# A two-helix minibinder against ribosomal protein uL14

A phenylalanine on a surface loop is the most distinctive residue of this site on uL14, a protein of the large ribosomal subunit of Petrotoga mobilis. Beside it run strands that mix aliphatic and charged side chains.

Target sequence: MVQLESKIRVADNSGAKVLRVIKVLGGFHKSKGTVGDTVVCSVREAIPHTDLKKGQVVQAVIVRTKKEIRRKDGTYIRFDDNAAVLIDKNKLPLGTRVFGPVAREVREKGYAKIASLAKEVW

Starting binder sequence: DSERERIKEIIEKLMEIAESIQNIIIRIMYELQKKGELSEELFEFFISEIKKLKRVKEELERLFESV

Structure prediction before any mutation:
Amino acid sequence: MVQLESKIRVADNSGAKVLRVIKVLGGFHKSKGTVGDTVVCSVREAIPHTDLKKGQVVQAVIVRTKKEIRRKDGTYIRFDDNAAVLIDKNKLPLGTRVFGPVAREVREKGYAKIASLAKEVW
Amino acid sequence: DSERERIKEIIEKLMEIAESIQNIIIRIMYELQKKGELSEELFEFFISEIKKLKRVKEELERLFESV
């Protein structure tokens, strides 16, 4: 689960490496986020000489969580890290590549482009 | 009873207001960032306010469950 002040690894080639969560979007009941949820973050670490800077406010979609995800068939899946992909105002990825597996919930929540850039969808 | 239900509706509206204020703060942060006017001090002030509103929502959630 991801919440305010959580650190998340970036799973794309946008230039950011680590994010600090400011808010999980989704209404007043939503304080914790999982795969497919959108978060507002600040960039905690960035690759030097890129368009992204430490402290910059960005939006991202959670693509992996360490916390297990219950699927409709009763099985559970979890990943080795908490990771997200940066998006623009039109909900399209800022980068051109997605690293590592992406939860299928990302596609189900309407982030099909992110899922298409991933080599694996779990 | 109808009074309990009315109290729950009020608590939900207060949570919605706190949520709306957080979103307003984030929008202001974005606009200031675009102008290059979002200093580190101002950024941390906004984060502090977002945290206060998160605590308010949590207290309201507990109250909602107790009614």

The 67-residue binder meets the site with two helices. Each step mutates the template, meaning the best design so far, and is compared with it. All structures and binding effects described here are computed predictions, not measurements.

## The strand edge and the Phe28 loop

Step 1 puts leucine in place of Gln33 in helix 1 and valine in place of Ile50 in helix 2, giving a large predicted loss. In the template, Gln33 lies against target Gln56 and Val57 and hydrogen-bonds to the Val57 backbone, while Ile50 only grazes target Ile22. The variant cannot be placed reliably on the target. Leucine's inability to form that hydrogen bond is a plausible cause, but the mutations are not tested separately.

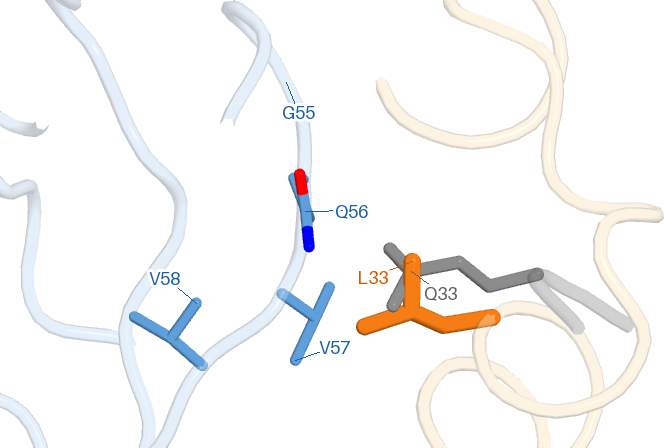
Leucine in place of Gln33 near target Gly55 to Val58, with the old side chain gray, the new one orange and target residues blue. Each close-up shows one of several predicted models, with close polar atoms joined by dashes; the text goes by what most predictions agree on, which may be fewer bonds.

In step 2, aspartate in place of Glu19 in helix 1 is predicted to boost binding. Both acids form a salt bridge with target Lys23 and rest against target Gly27 and Phe28, but binder Asn23 now also hydrogen-bonds to that lysine. The shorter acid may hold the lysine where both partners can reach it. This variant becomes the template.

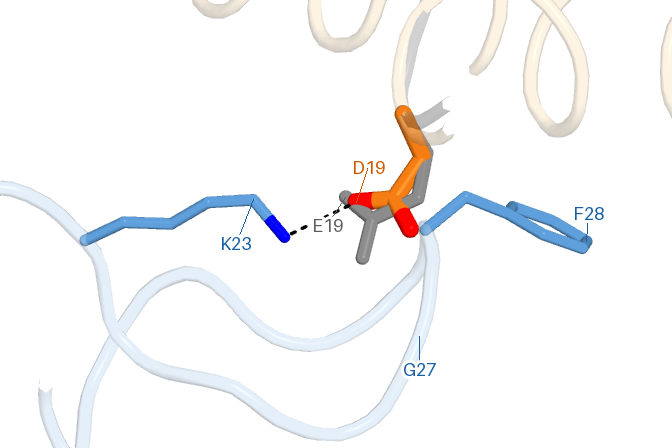
Aspartate in place of Glu19, with target Lys23, Gly27 and Phe28.

With tyrosine in place of Met15 in helix 1, step 3 makes predicted binding weaker. Tyrosine keeps methionine's contact with target Phe28 and adds a hydrogen bond to the backbone of target His29. Binder Glu61, Phe64 and Glu65 also reach this loop. However, binder Glu16 and Asp19 lose Phe28, and Asp19 loses target Gly27, suggesting that the bulky ring disturbs a better arrangement. Met15 stays.

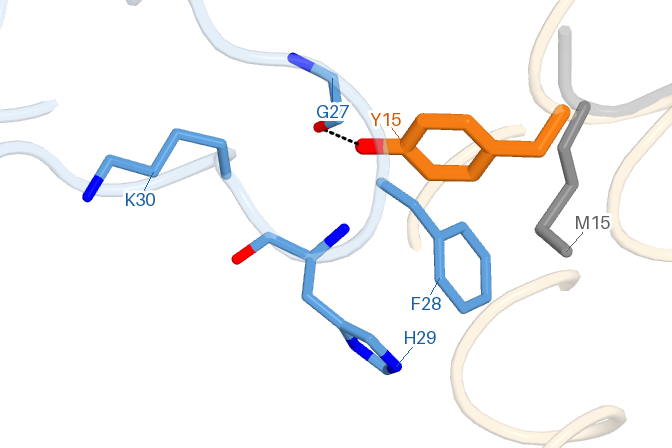
Tyrosine in place of Met15, with target Gly27, Phe28, His29 and Lys30.

Step 4, serine in place of Asp19, is predicted to diminish binding sharply. Serine still touches target Phe28, but the salt bridge to target Lys23 gives way to a hydrogen bond and the contact with target Gly27 disappears. Binder Lys57 also leaves Phe28. A neutral hydroxyl seems a poor substitute for a negative charge here, and Asp19 remains.

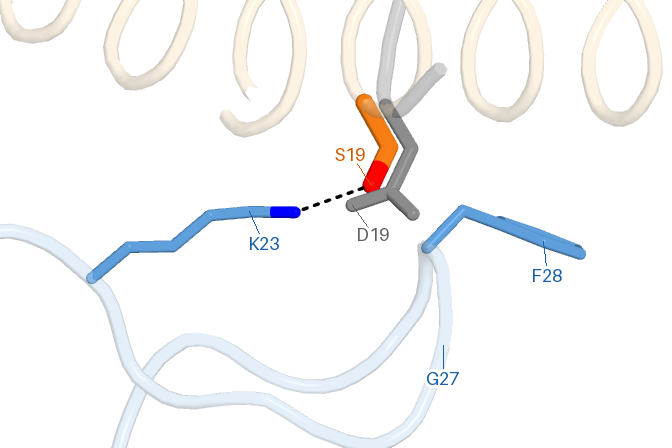
Serine in place of Asp19, with target Lys23, Gly27 and Phe28.

Step 5 combines lysine in place of Arg4 with methionine in place of Glu16, both in helix 1, and predicted binding is essentially unchanged. Position 4 has no lasting target contact with either residue. Methionine lies against target Phe28 as glutamate does, while binder Asp19 loses target Gly27. The added hydrophobicity brings no evident benefit, and neither mutation is kept.

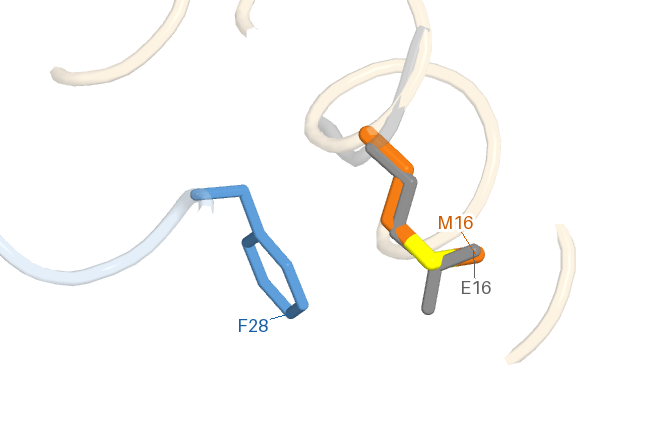
Methionine in place of Glu16, with target Phe28.

## The Val57 patch and the helix 2 face

Tryptophan in place of Tyr30 in helix 1 and aspartate in place of Glu61 in helix 2 make no appreciable predicted difference in step 6. Tyrosine only brushes target Val57, and the larger indole leans on it more fully without reaching other residues. Neither acid at position 61 engages the target. The template is unchanged.

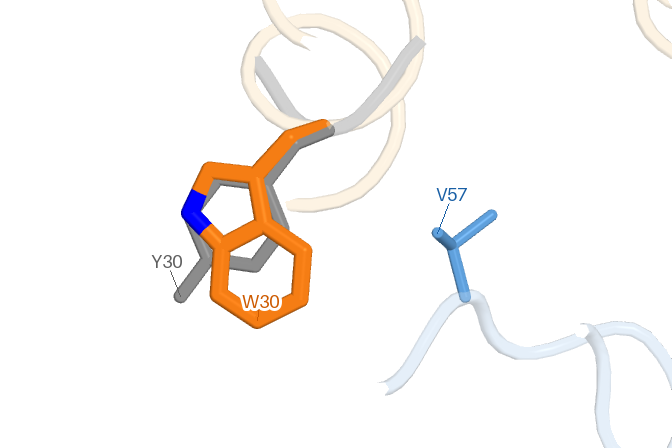
Tryptophan in place of Tyr30, with target Val57.

Step 7 places isoleucine in place of Lys54 in helix 2, and predicted binding is much weaker. Both side chains contact target Leu4. Binder Asp19 loses target Gly27, but that also happens in step 5 without penalty, so the contacts do not explain the result. Lys54 is retained.

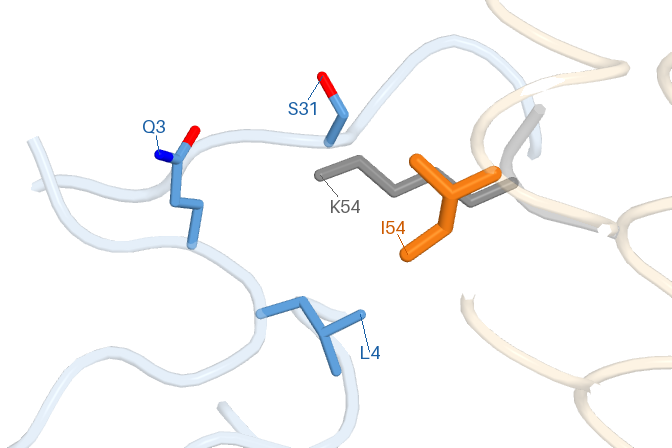
Isoleucine in place of Lys54, with target Gln3, Leu4 and Ser31.

In step 8, arginine in place of Met29 in helix 1 and glutamate in place of Lys51 in helix 2 bring a large predicted loss. Met29 lightly touches target Ile22 and Val57. Lys51 lies on target Leu4 and forms a salt bridge with target Glu5, although it is also near the positive target Arg20. No dependable binding mode emerges for the variant. An acid facing Glu5, a charge beside hydrophobic residues, or both could be responsible, and the pair is dropped.

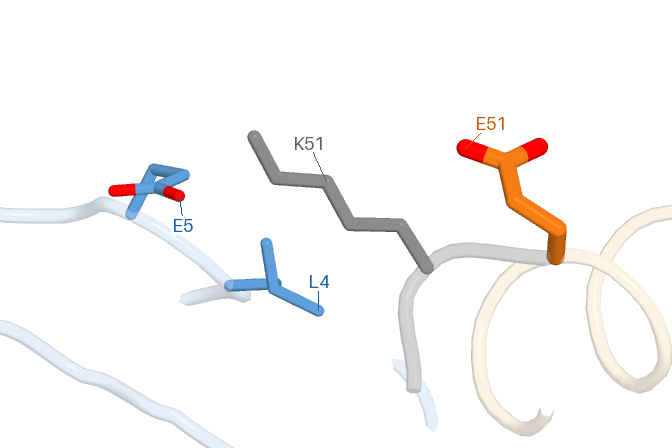
Glutamate in place of Lys51, with the variant laid onto the earlier design's pose beside target Leu4 and Glu5.

Alanine in place of Lys57 in helix 2, step 9, is predicted to diminish binding greatly. The lysine sits close to the like charge of target Lys23, but it also covers part of target Phe28. With alanine, the binder's position becomes uncertain. The long side chain's packing may be worth more than the repulsion costs, and Lys57 stays.

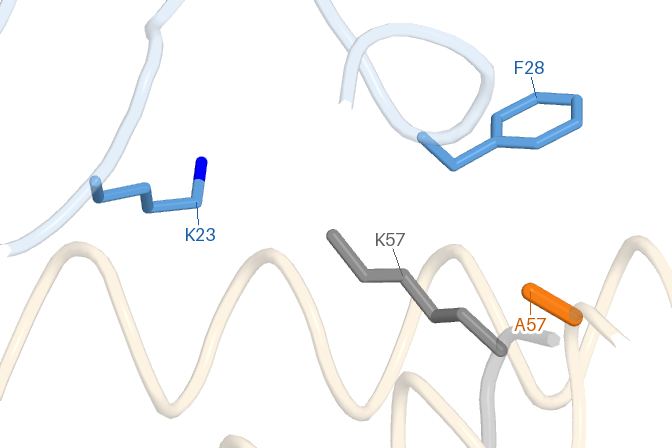
Alanine in place of Lys57, with the variant laid onto the earlier design's pose beside target Lys23 and Phe28.

Step 10 introduces phenylalanine in place of Tyr30, and predicted binding is stronger. Where tyrosine skims target Val57, phenylalanine settles against target Val40, Val57, Val58 and Gln59. Without a hydroxyl to accommodate, the ring can probably enter this largely hydrophobic patch, which the bulkier tryptophan does not fill either. Phe30 joins the template.

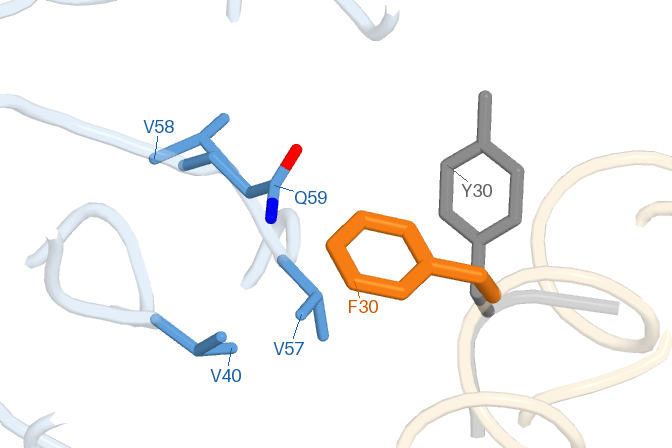
Phenylalanine in place of Tyr30, with target Val40, Val57, Val58 and Gln59.

## The Ile22 and Val40 surface

Step 11 pairs leucine in place of Phe43 with valine in place of Ile47, both in helix 2, for a predicted gain. Phe43 spans target Ile22, Ser42 and Val57, whereas leucine contacts target Gly55. Valine keeps isoleucine's contact with target Ile22 and adds target Arg20, and binder Met29 now rests on Ile22. The smaller side chains may let the helices seat more closely, though their separate contributions are unknown. Both are carried forward.

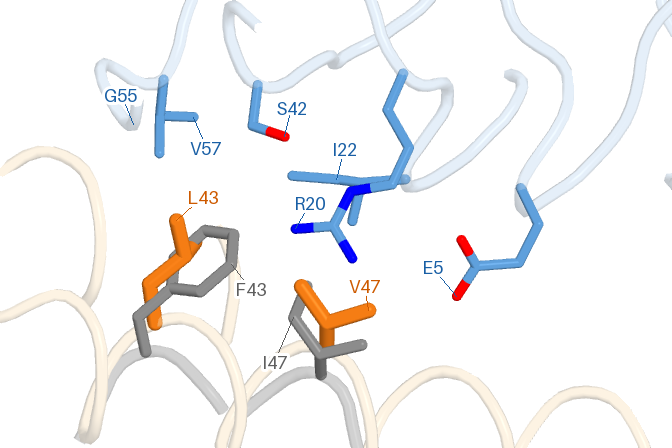
Leucine in place of Phe43 and valine in place of Ile47, with target Glu5, Arg20, Ile22, Ser42, Gly55 and Val57.

Predicted binding holds level in step 12, with alanine in place of Lys52 and methionine in place of Glu61, both in helix 2. Position 52 stays clear of the target. Methionine just reaches target Phe28 and His29, which glutamate does not, but so light a touch apparently adds little. Neither mutation is adopted.

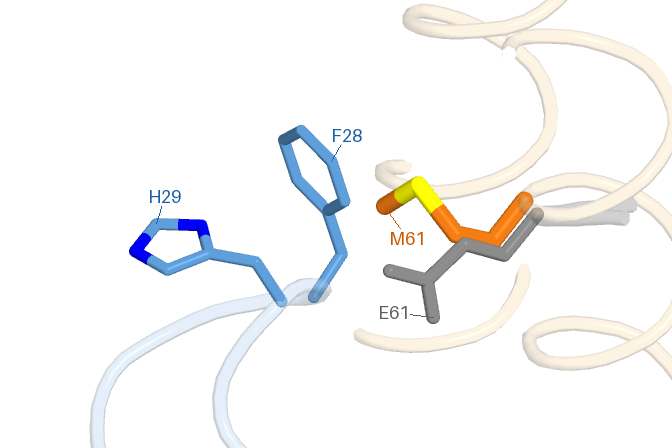
Methionine in place of Glu61, with target Phe28 and His29.

Valine in place of Ile26 in helix 1 causes a large predicted loss in step 13. Isoleucine fits against target Lys23 and Val40, and with one carbon fewer the model finds no convincing placement for the binder. This central position seems to need isoleucine's full reach, so Ile26 remains.

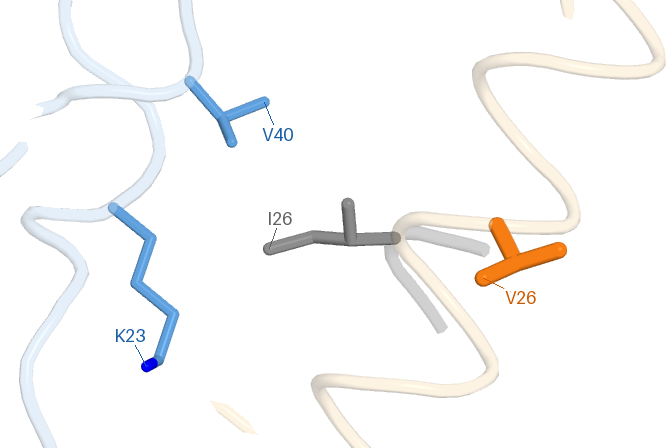
Valine in place of Ile26, with the variant laid onto the earlier design's pose beside target Lys23 and Val40.

## Around Lys23 and the loop margin

Step 14 uses methionine in place of both Glu16 and Glu61 and is predicted to diminish binding. Met16 retains the contact with target Phe28, and Met61 newly grazes target His29. Each mutation has appeared in a neutral pair, and these contacts offer no explanation for the loss. Both glutamates stay.

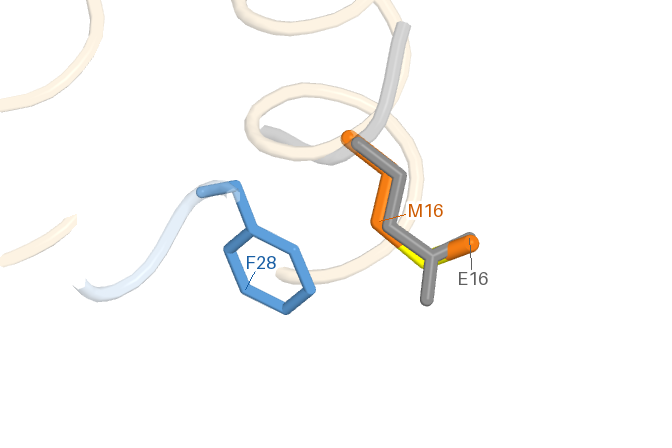
Methionine in place of Glu16, with target Phe28.

In step 15, valine in place of Ile26 accompanies methionine in place of Glu61, and predicted binding is far weaker. As in step 13, shortening the side chain on target Lys23 and Val40 leaves no trustworthy complex. Valine alone is enough for that effect, and methionine at the otherwise unengaged position 61 does not offset it. The template stands.

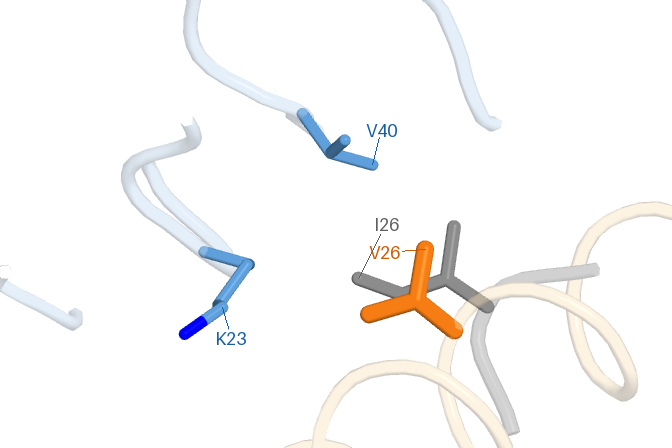
Valine in place of Ile26, with target Lys23 and Val40.

Glutamate in place of Leu14 and valine in place of Ala18, both in helix 1, give neither a predicted gain nor a loss in step 16. These positions make no steady target contact before or after. Binder Lys54 acquires a hydrogen bond to target Gln3, without evident benefit, and the mutations are set aside.

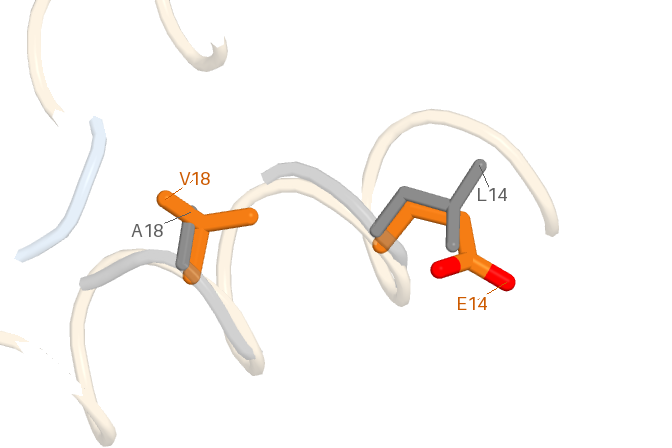
Glutamate in place of Leu14 and valine in place of Ala18, with no target residue close enough to draw.

Step 17 has aspartate in place of Glu12 and asparagine in place of Asp19, both in helix 1, and is predicted to diminish binding severely. Glu12 normally lies on target Phe28, and Asp19 pairs with target Lys23. The variant's binding mode is unresolved. Losing the charge at position 19 would fit the serine result, but shortening residue 12 may also contribute. Neither change is kept.

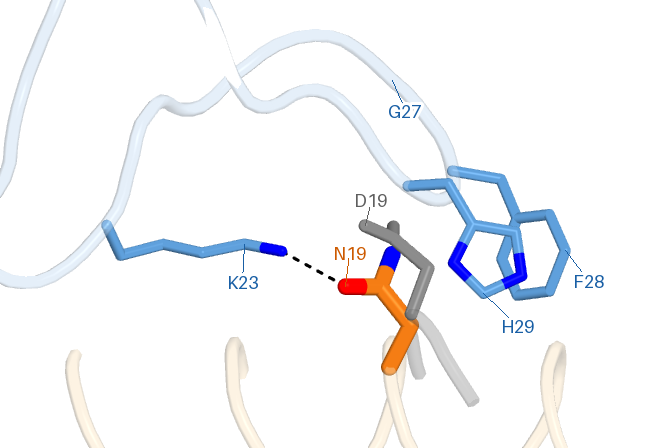
Asparagine in place of Asp19, with target Lys23, Gly27, Phe28 and His29.

Step 18 tests methionine in place of Glu61 alone, and predicted binding is about the same. Neither residue holds a steady target contact, consistent with a position on the fringe of the site. Glu61 stays.

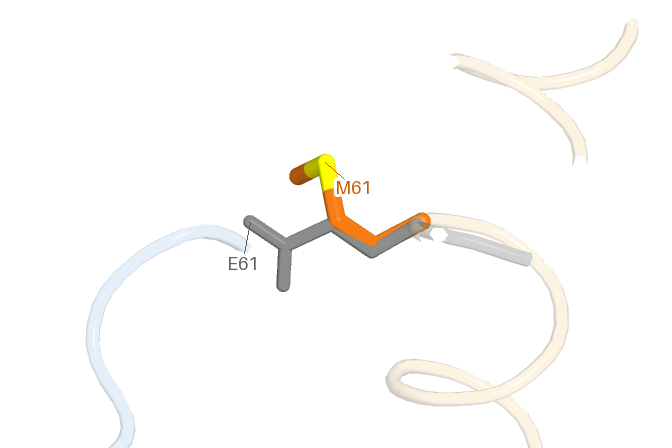
Methionine in place of Glu61, with no target residue close enough to draw.

## What the site favors

The best design is the template from step 11, carrying Asp19, Phe30, Leu43 and Val47. Its interface is modelled with confidence, and its predicted binding is much stronger than that of the starting design.

Final binder sequence: DSERERIKEIIEKLMEIADSIQNIIIRIMFELQKKGELSEELLEFFVSEIKKLKRVKEELERLFESV

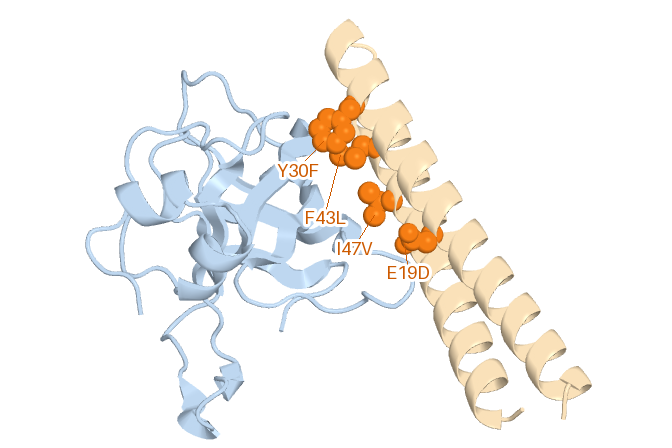
The whole final complex, with the target pale blue, the binder pale orange and side chains that differ from the start as orange spheres.

The predictions favor closely fitted hydrophobic side chains over the target's strands: isoleucine at binder position 26 against Lys23 and Val40, phenylalanine at 30 on the Val57 patch, and the smaller pair of leucine at 43 and valine at 47 near Gly55 and Ile22. Target Lys23 is best served by a short acid at 19, supported by binder Asn23. Target Phe28 is surrounded by the flexible chains of binder Glu12, Met15, Glu16 and Lys57.

On the flanks, the favored design keeps binder Lys54 on target Leu4, salt bridges from binder Glu44 and Lys51 to target Arg20 and Glu5, and binder Gln33 bonded to the target Val57 backbone. Of these binder residues, only Lys54 is tested alone.

The predictions argue against shortening residue 26 or 57, removing the charge at 19, and placing tyrosine at 15 or isoleucine at 54. Methionine at 16 or 61 offers no predicted gain, and the two together give a predicted loss.